User: What is the target, and where does the binder sit on it?

Advisor: It is a phBC6A51-type homeodomain-containing protein from Clostridia, possibly just one domain of it. The site is mostly helical, with nonpolar side chains interspersed among charged and polar ones. The structures, and every effect on binding described here, are computed predictions rather than measurements.

User: The target sequence is: MARKRVFTEDLIAAFLEYDKISDIMRATGLSRNTVTRYRDDPQFQDILNQRRVQIIRRSVQKMQQSLTDCVNVLNRIINNDDISPQIRVNAIQIMMSQCKSWTETADLAERVEALERQSKEE

The starting design, a 63-residue minibinder with three helices, is: MKEEYEKIKKEIESNLFSGLDGLKKAADAVKDDPELQEELEEAVRKMQEAAEEFFEAFDGLFQ

Modelled complex:
Amino acid sequence: MARKRVFTEDLIAAFLEYDKISDIMRATGLSRNTVTRYRDDPQFQDILNQRRVQIIRRSVQKMQQSLTDCVNVLNRIINNDDISPQIRVNAIQIMMSQCKSWTETADLAERVEALERQSKEE
Amino acid sequence: MKEEYEKIKKEIESNLFSGLDGLKKAADAVKDDPELQEELEEAVRKMQEAAEEFFEAFDGLFQ
């Protein structure tokens, strides 16, 4: 009998989306025993963690693009003489804060990957 | 490593919320320019969605 030899995309997606065994059972149509066997399978967990790292990389890229969009809007506020001086000063303060914040989180994906690597070695 | 995970998570959350709060205030300040306000609000919304994605995956890695 050739069951469960391949980790399907639908199975992986269910485990990434849901935390509770009952929810995963509903999404996949699998029995509780089968779902717990996948959950406890080290090879399956490694595949899930590889996907989680990919999601982290992608989410950091999305955050960086959103920050760039925000900075562009703030620049337009700062350089618009029709906007009150107080609002423009506030936008400058926000921009300076964002530069600091962005610098502190620039290596976010790398920091998470390093921590994941440490966790695997122990 | 739970301690290191929680420290990194709190650091990221603090930096992100501080930045988002400032950007939301900027969006409020330009409410008389609906196009500019919408651009800023959309960027904030996308950042919040990406942050949620990040933390969901982060929590899964270090259960």
């Amino acid at each position: 009998m050739a069951r469960k030899r391949v980790f399907t995309e639908d199975l992986i997606a269910a485990f990434l989306e849901y935390d509770k065994i009952s929810d995963i059972m509903r999404a996949t149509g699998l029995s509780r025993n089968t779902v717990t066997r996948y959950r406890d399978d080290p090879q399956f967990q490694d595949i899930l963690n590889q996907r989680r790292v990919q999601i982290i990389r992608r989410s950091v890229q999305k955050m960086q693009q959103s920050l760039t969009d925000c900075v562009n809007v703030l620049n337009r506020i700062i350089n618009n003489d029709d906007i009150s001086p107080q609002i423009r000063v506030n936008a400058i303060q926000i921009m300076m804060s964002q530069c600091k914040s962005w610098t502190e989180t620039a290596d976010l994906a790398e920091r998470v990957e390093a921590l994941e690597r440490q966790s695997k070695e122990e | 490593m739970k301690e290191e995970y929680e420290k990194i998570k709190k650091e990221i959350e603090s930096n992100l919320f501080s930045g988002l709060d400032g950007l939301k205030k900027a969006a409020d300040a330009v409410k008389d320019d609906p196009e500019l306000q919408e651009e800023l609000e959309e960027a904030v919304r996308k950042m919040q969605e990406a942050a949620e994605e990040f933390f969901e995956a982060f929590d899964g890695l270090f259960q």

Each mutant is compared with the parent, the best design so far. What happens when the binder takes E53->N and F58->I together?

Advisor: The modelled interaction gets weaker. In the third helix, E53 forms a salt bridge with target K62, whereas neutral N53 only grazes target I55 and S59. I58 keeps the phenylalanine's contact with target V112 and adds I56. The lost charge pair is a plausible cause, but the edits are not separated.

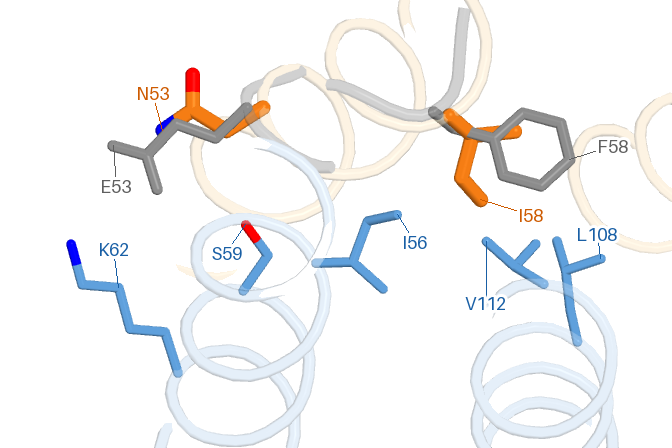
F58->I and E53->N near target I56, S59, K62 and V112, with old side chains gray, new ones orange and target residues blue. In every panel, a dashed line is a polar contact in that particular model; the description keeps to bonds found in a majority of the models.

User: What about L61->N, near the binder's C-terminus?

Advisor: The modelled interaction becomes much weaker. L61 rests against target N49, R52, V53 and E116, and asparagine retains only R52. A short polar side chain probably cannot cover the valine and the carbon stems of its neighbours as leucine does.

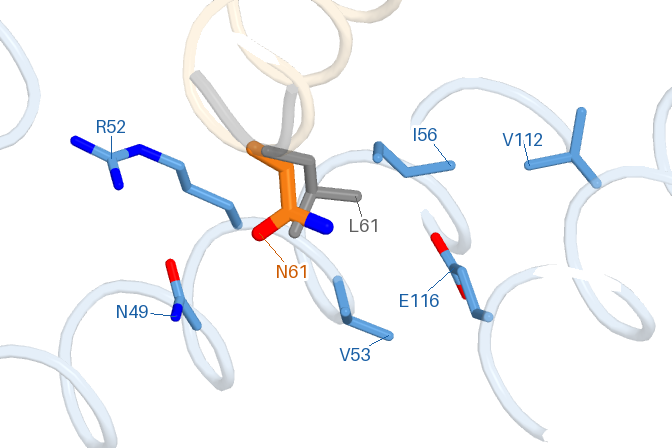
L61->N among target N49, R52, V53 and E116.

User: And L61->H?

Advisor: This weakens the modelled interaction, though less severely. Histidine reaches the same target residues as leucine and adds a hydrogen bond to E116. That bond apparently does not make up for putting a flat, polar ring in leucine's place.

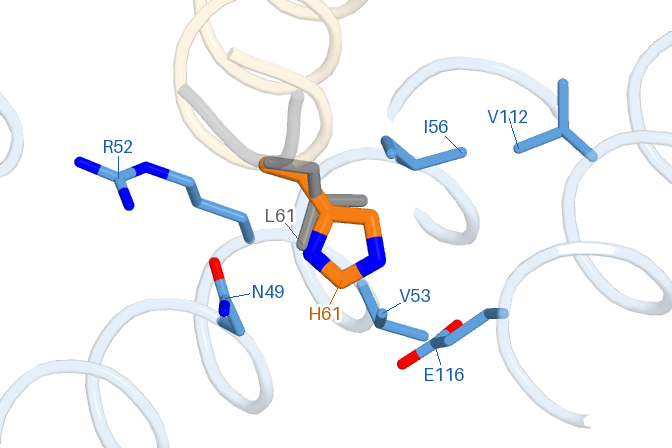
L61->H with target N49, R52, V53 and E116.

User: How does L61->F fare?

Advisor: The modelled interaction is weaker here too. Phenylalanine keeps leucine's partners and extends to target I56 and V112, so lost contacts do not explain the result. Taken together, the substitutions suggest that leucine's shape matters as well as its nonpolar character.

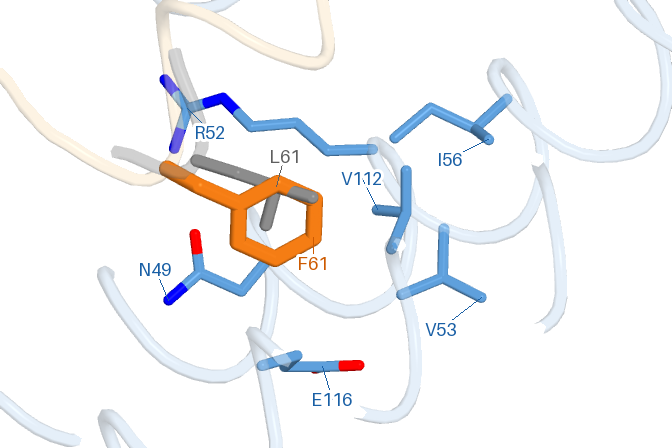
L61->F alongside target R52, V53, I56, V112 and E116.

User: What do E11->M and M47->L do together?

Advisor: They strengthen the modelled interaction, and this mutant becomes the parent. In the first helix, E11 gives up a salt bridge with target R111, and M11 lies against target E104 and L108. Binder E4 now pairs with R111, while binder N15 gains a hydrogen bond to E104. In the third helix, L47 keeps methionine's contacts with target M63, S66 and L67. Nonpolar cover for L108 may help, but neither edit can take the credit alone.

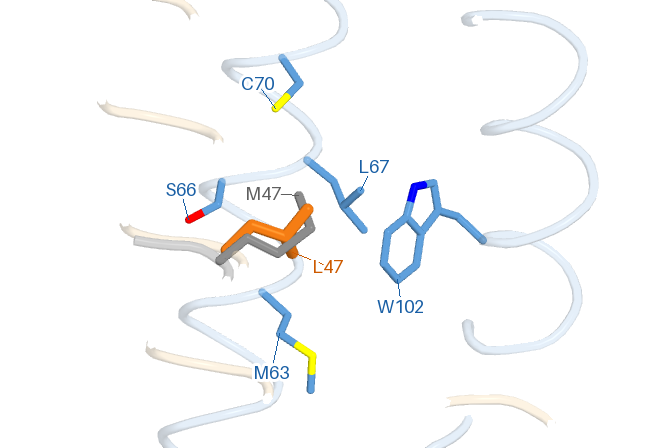
M47->L beside target M63, S66 and L67.

User: What about A43->M with E53->L?

Advisor: The result is a much weaker modelled interaction. A43 sits against target D69 and C70. Methionine adds V73, but binder L40 loses C70 and binder L36 loses R76, which hints at crowding. L53 cannot form the salt bridge with target K62 and only brushes the surface. Either edit could be responsible.

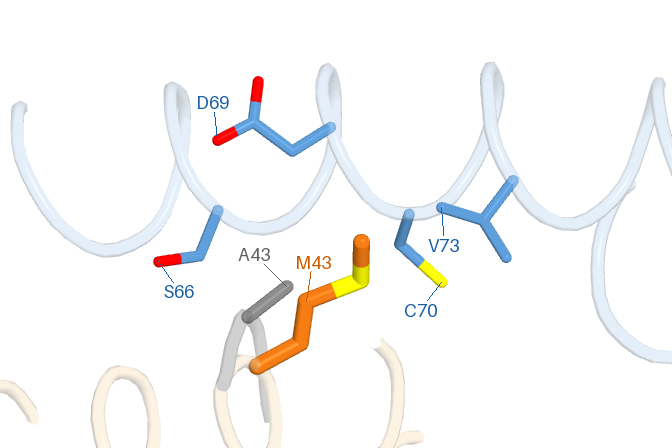
A43->M near target D69, C70 and V73.

User: What happens with F54->Y?

Advisor: The modelled interaction weakens sharply. F54, in the third helix, nestles among target I56, V60, M63, L108 and V112. Tyrosine keeps the first three but loses L108 and V112. Its hydroxyl is probably hard to accommodate in such nonpolar surroundings.

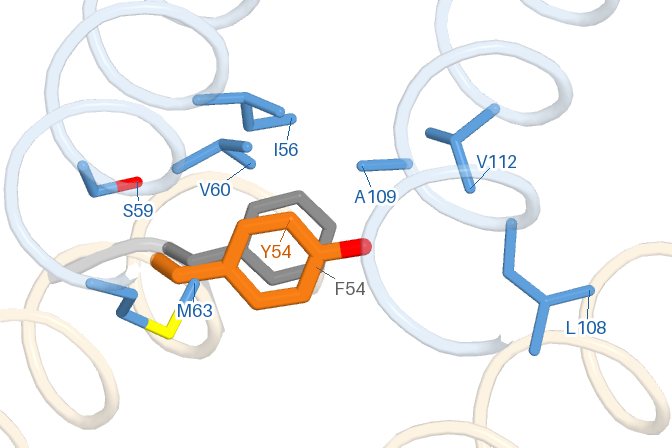
F54->Y among target I56, V60, M63, L108 and V112.

User: And F54->H?

Advisor: Again the modelled interaction is much weaker. Histidine stays on target I56 and M63 and forms a hydrogen bond with S59, but leaves V60, L108 and V112. The smaller, more polar ring seems a poor filler for this hydrophobic patch, even with a bonding partner.

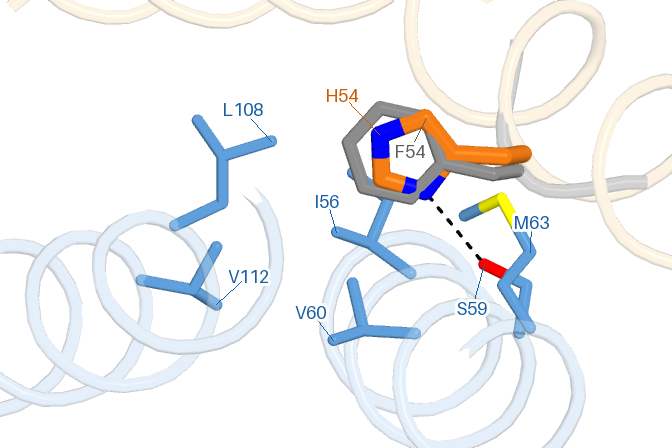
F54->H with target I56, S59, V60, M63, L108 and V112.

User: What does F62->H do?

Advisor: The modelled interaction is essentially unchanged, so the parent stays. F62, next to the binder's last residue, lies on target L115 and E116, while histidine finds no lasting contact. Binder Y5 picks up L115 and a hydrogen bond to E116, which may compensate.

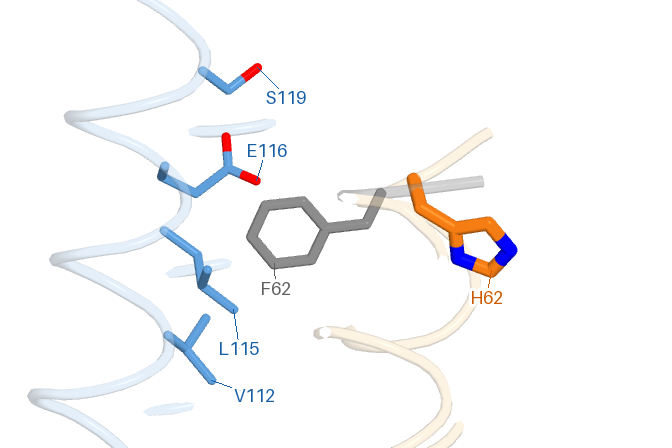
F62->H near target L115 and E116.

User: How about A29->L together with K46->S?

Advisor: The modelled interaction stays about level, and neither edit is kept. In the second helix, A29 touches target I87, and leucine adds N90. In the third, lysine and serine alike only skim target S66. The extra reach brings no evident benefit in this pairing.

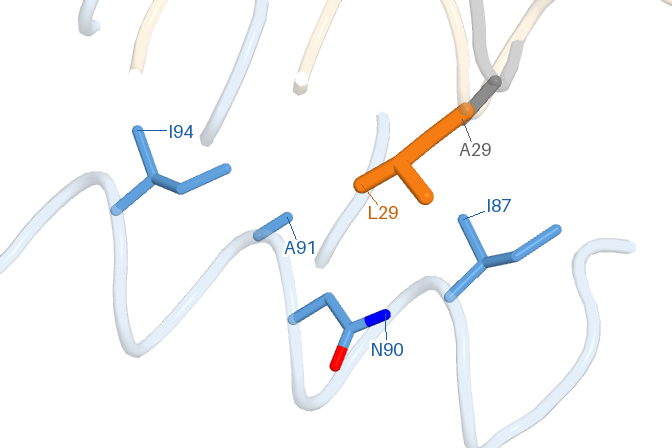
A29->L next to target I87 and N90.

User: And K46->S alone?

Advisor: It makes no appreciable difference to the modelled interaction. Either side chain makes only glancing contact with target S66, so the lysine's length and charge seem dispensable. This also suggests that A29->L is close to neutral. The parent keeps K46.

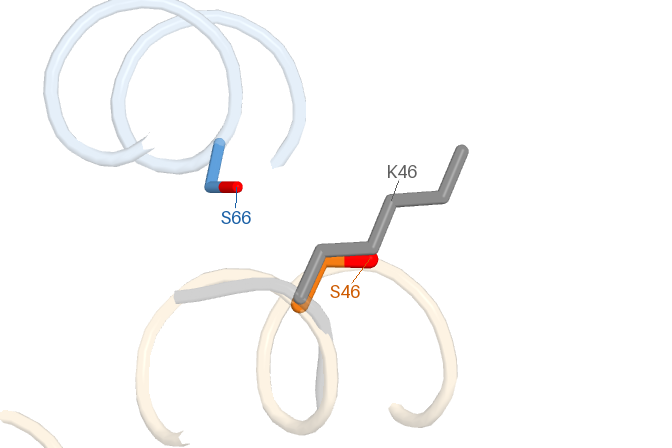
K46->S beside target S66.

User: What about K7->D with A50->V?

Advisor: That pair makes the modelled interaction much weaker. K7, in the first helix, hardly reaches target R111, and aspartate makes no persistent contact despite its opposite charge. A50, in the third helix, fits against target K62 and M63. Valine adds S59, while binder F54 loses V112 and binder L61 loses E116. The branched side chain may disturb the fit, although both new residues also favor helices less, and their effects cannot be separated.

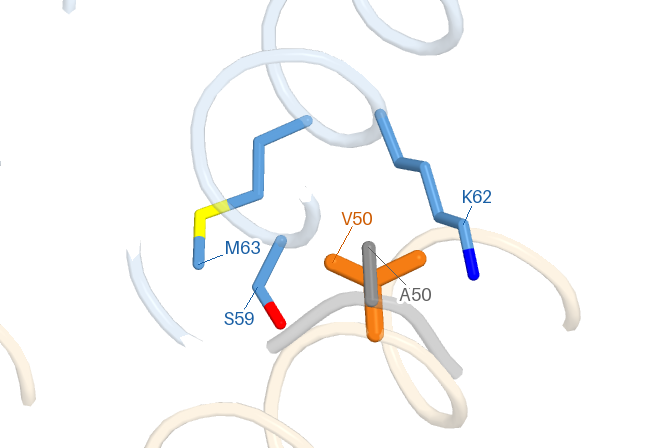
A50->V against target S59, K62 and M63.

User: What happens with F58->Y?

Advisor: The modelled interaction gets stronger, and Y58 is carried forward. F58 touches target V112, whereas tyrosine merely grazes I56, so its own contacts do not explain the gain. Elsewhere, binder Y5 settles onto target I56 and L115, and binder I12 onto M63. Binder E4 and I8 lose R111, and F54 loses V112. The benefit may come indirectly, from a shift in how the first helix sits.

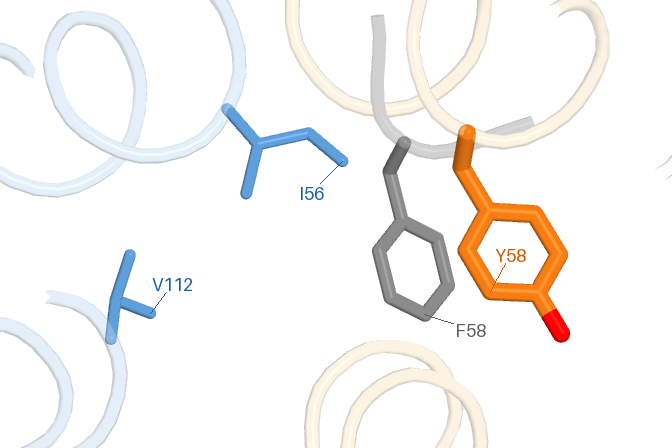
F58->Y near target I56 and V112.

User: And G22->E, in the second helix?

Advisor: It gives a stronger modelled interaction and joins the parent. Glycine scarcely touches target I94, while glutamate lies against it. Binder N15 also gains a hydrogen bond to the backbone of target S101, and the backbone of binder G19 bonds to target Q98. No salt bridge appears at the edit, so the likelier explanations are a side chain that covers I94 and a steadier helix without glycine.

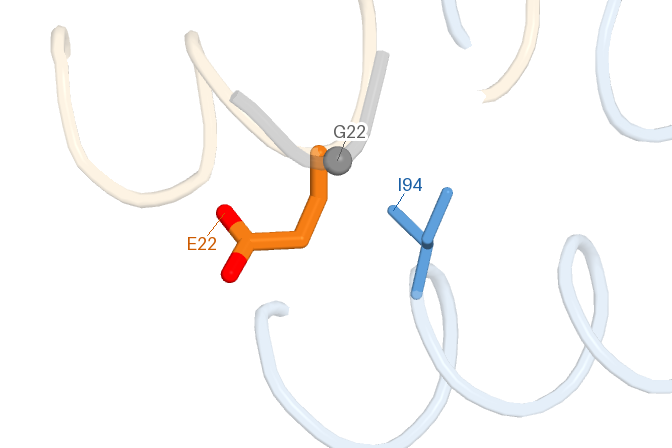
G22->E beside target I94.

User: What does L36->F do?

Advisor: The modelled interaction hardly moves, and leucine stays. L36, early in the third helix, leans on target R76. Phenylalanine also reaches I77 and I83, so there seems to be room for a ring, but the wider contact brings no predicted advantage.

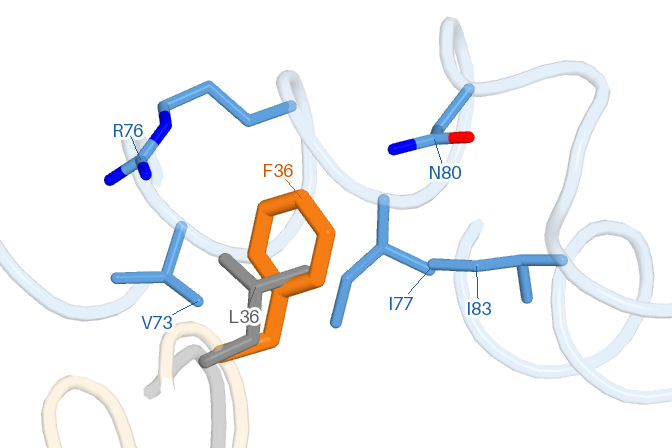
L36->F with target R76, I77 and I83.

User: How do M11->R and A57->M fare together?

Advisor: The modelled interaction comes out much weaker. M11 lies across target E104, T105 and L108. Arginine keeps only L108 and brings a positive charge close to target R111. In the third helix, A57 tucks against target R52, I55 and I56, and methionine loses R52, while binder Y5 comes off I56. Repulsion and crowding are both plausible, and neither is isolated.

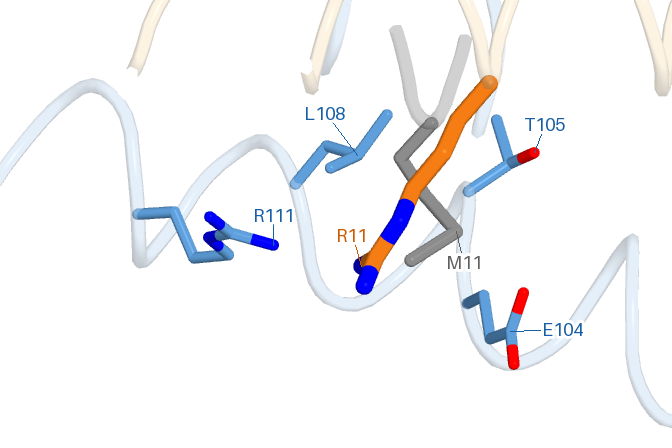
M11->R near target E104, T105, L108 and R111.

User: What about F54->I?

Advisor: It weakens the modelled interaction greatly. Isoleucine keeps this parent's contacts with target I56, V60 and M63 and adds S59, so the local partners do not account for the drop. Farther off, binder M11 loses T105 and binder N15 loses its bond to S101. Alongside the tyrosine and histidine results, this suggests the position needs a ring that is both large and nonpolar.

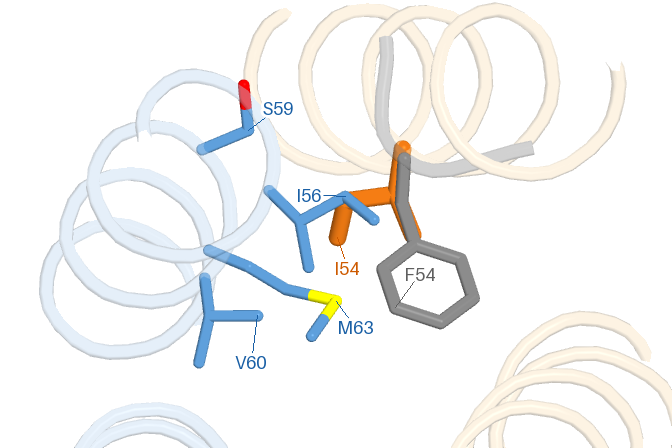
F54->I among target I56, S59, V60 and M63.

User: And E22->D?

Advisor: The modelled interaction remains about the same, so E22 stays. Aspartate rests on target I94 just as glutamate does. Since aspartate favors helices less, simply having a side chain against I94 may matter more than its length or helix preference.

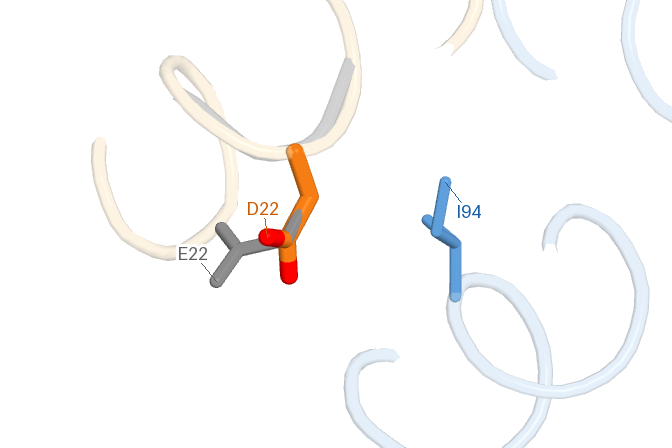
E22->D next to target I94.

User: Which design is best overall?

Advisor: The one carrying E11->M, M47->L, F58->Y and G22->E. Its modelled interaction is much stronger than the starting design's, and its interface is predicted with confidence.

Its sequence is: MKEEYEKIKKMIESNLFSGLDELKKAADAVKDDPELQEELEEAVRKLQEAAEEFFEAYDGLFQ

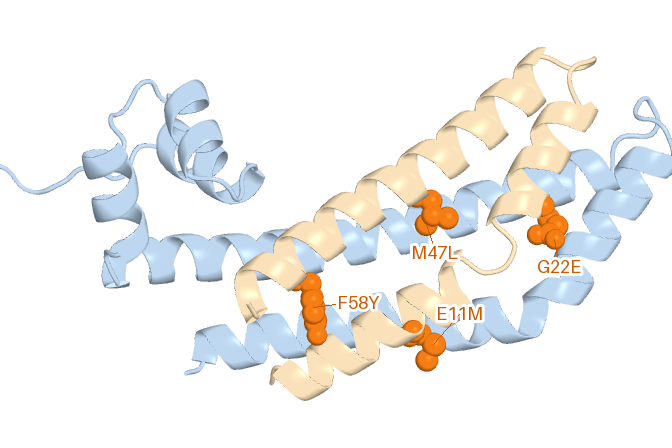
The whole final complex, with the target pale blue, the binder pale orange and side chains that differ from the start as orange spheres.

User: What does this target want from a binder?

Advisor: The predictions favor a closely fitted nonpolar face on the binder's third helix. The clearest preferences are for F54, against target I56, V60 and M63, and L61, against target N49, R52 and V53. Polar replacements and differently shaped hydrophobic ones weaken the modelled interaction at both.

Around them, the predictions favor keeping alanine at binder positions 43, 50 and 57, and E53 opposite target K62, though that evidence comes from paired edits. M11 over target L108 and L47 against target M63 are likewise favored as a pair. Tyrosine suits binder position 58, apparently indirectly, and glutamate or aspartate suits position 22, against target I94. Binder positions 29, 36, 46 and 62 tolerate the changes tried.

The predictions argue against trading F54 or L61 for an extra hydrogen bond or a wider reach. More tentatively, they disfavor placing a positive charge at binder position 11, near target R111, and adding bulk where those alanines meet the target.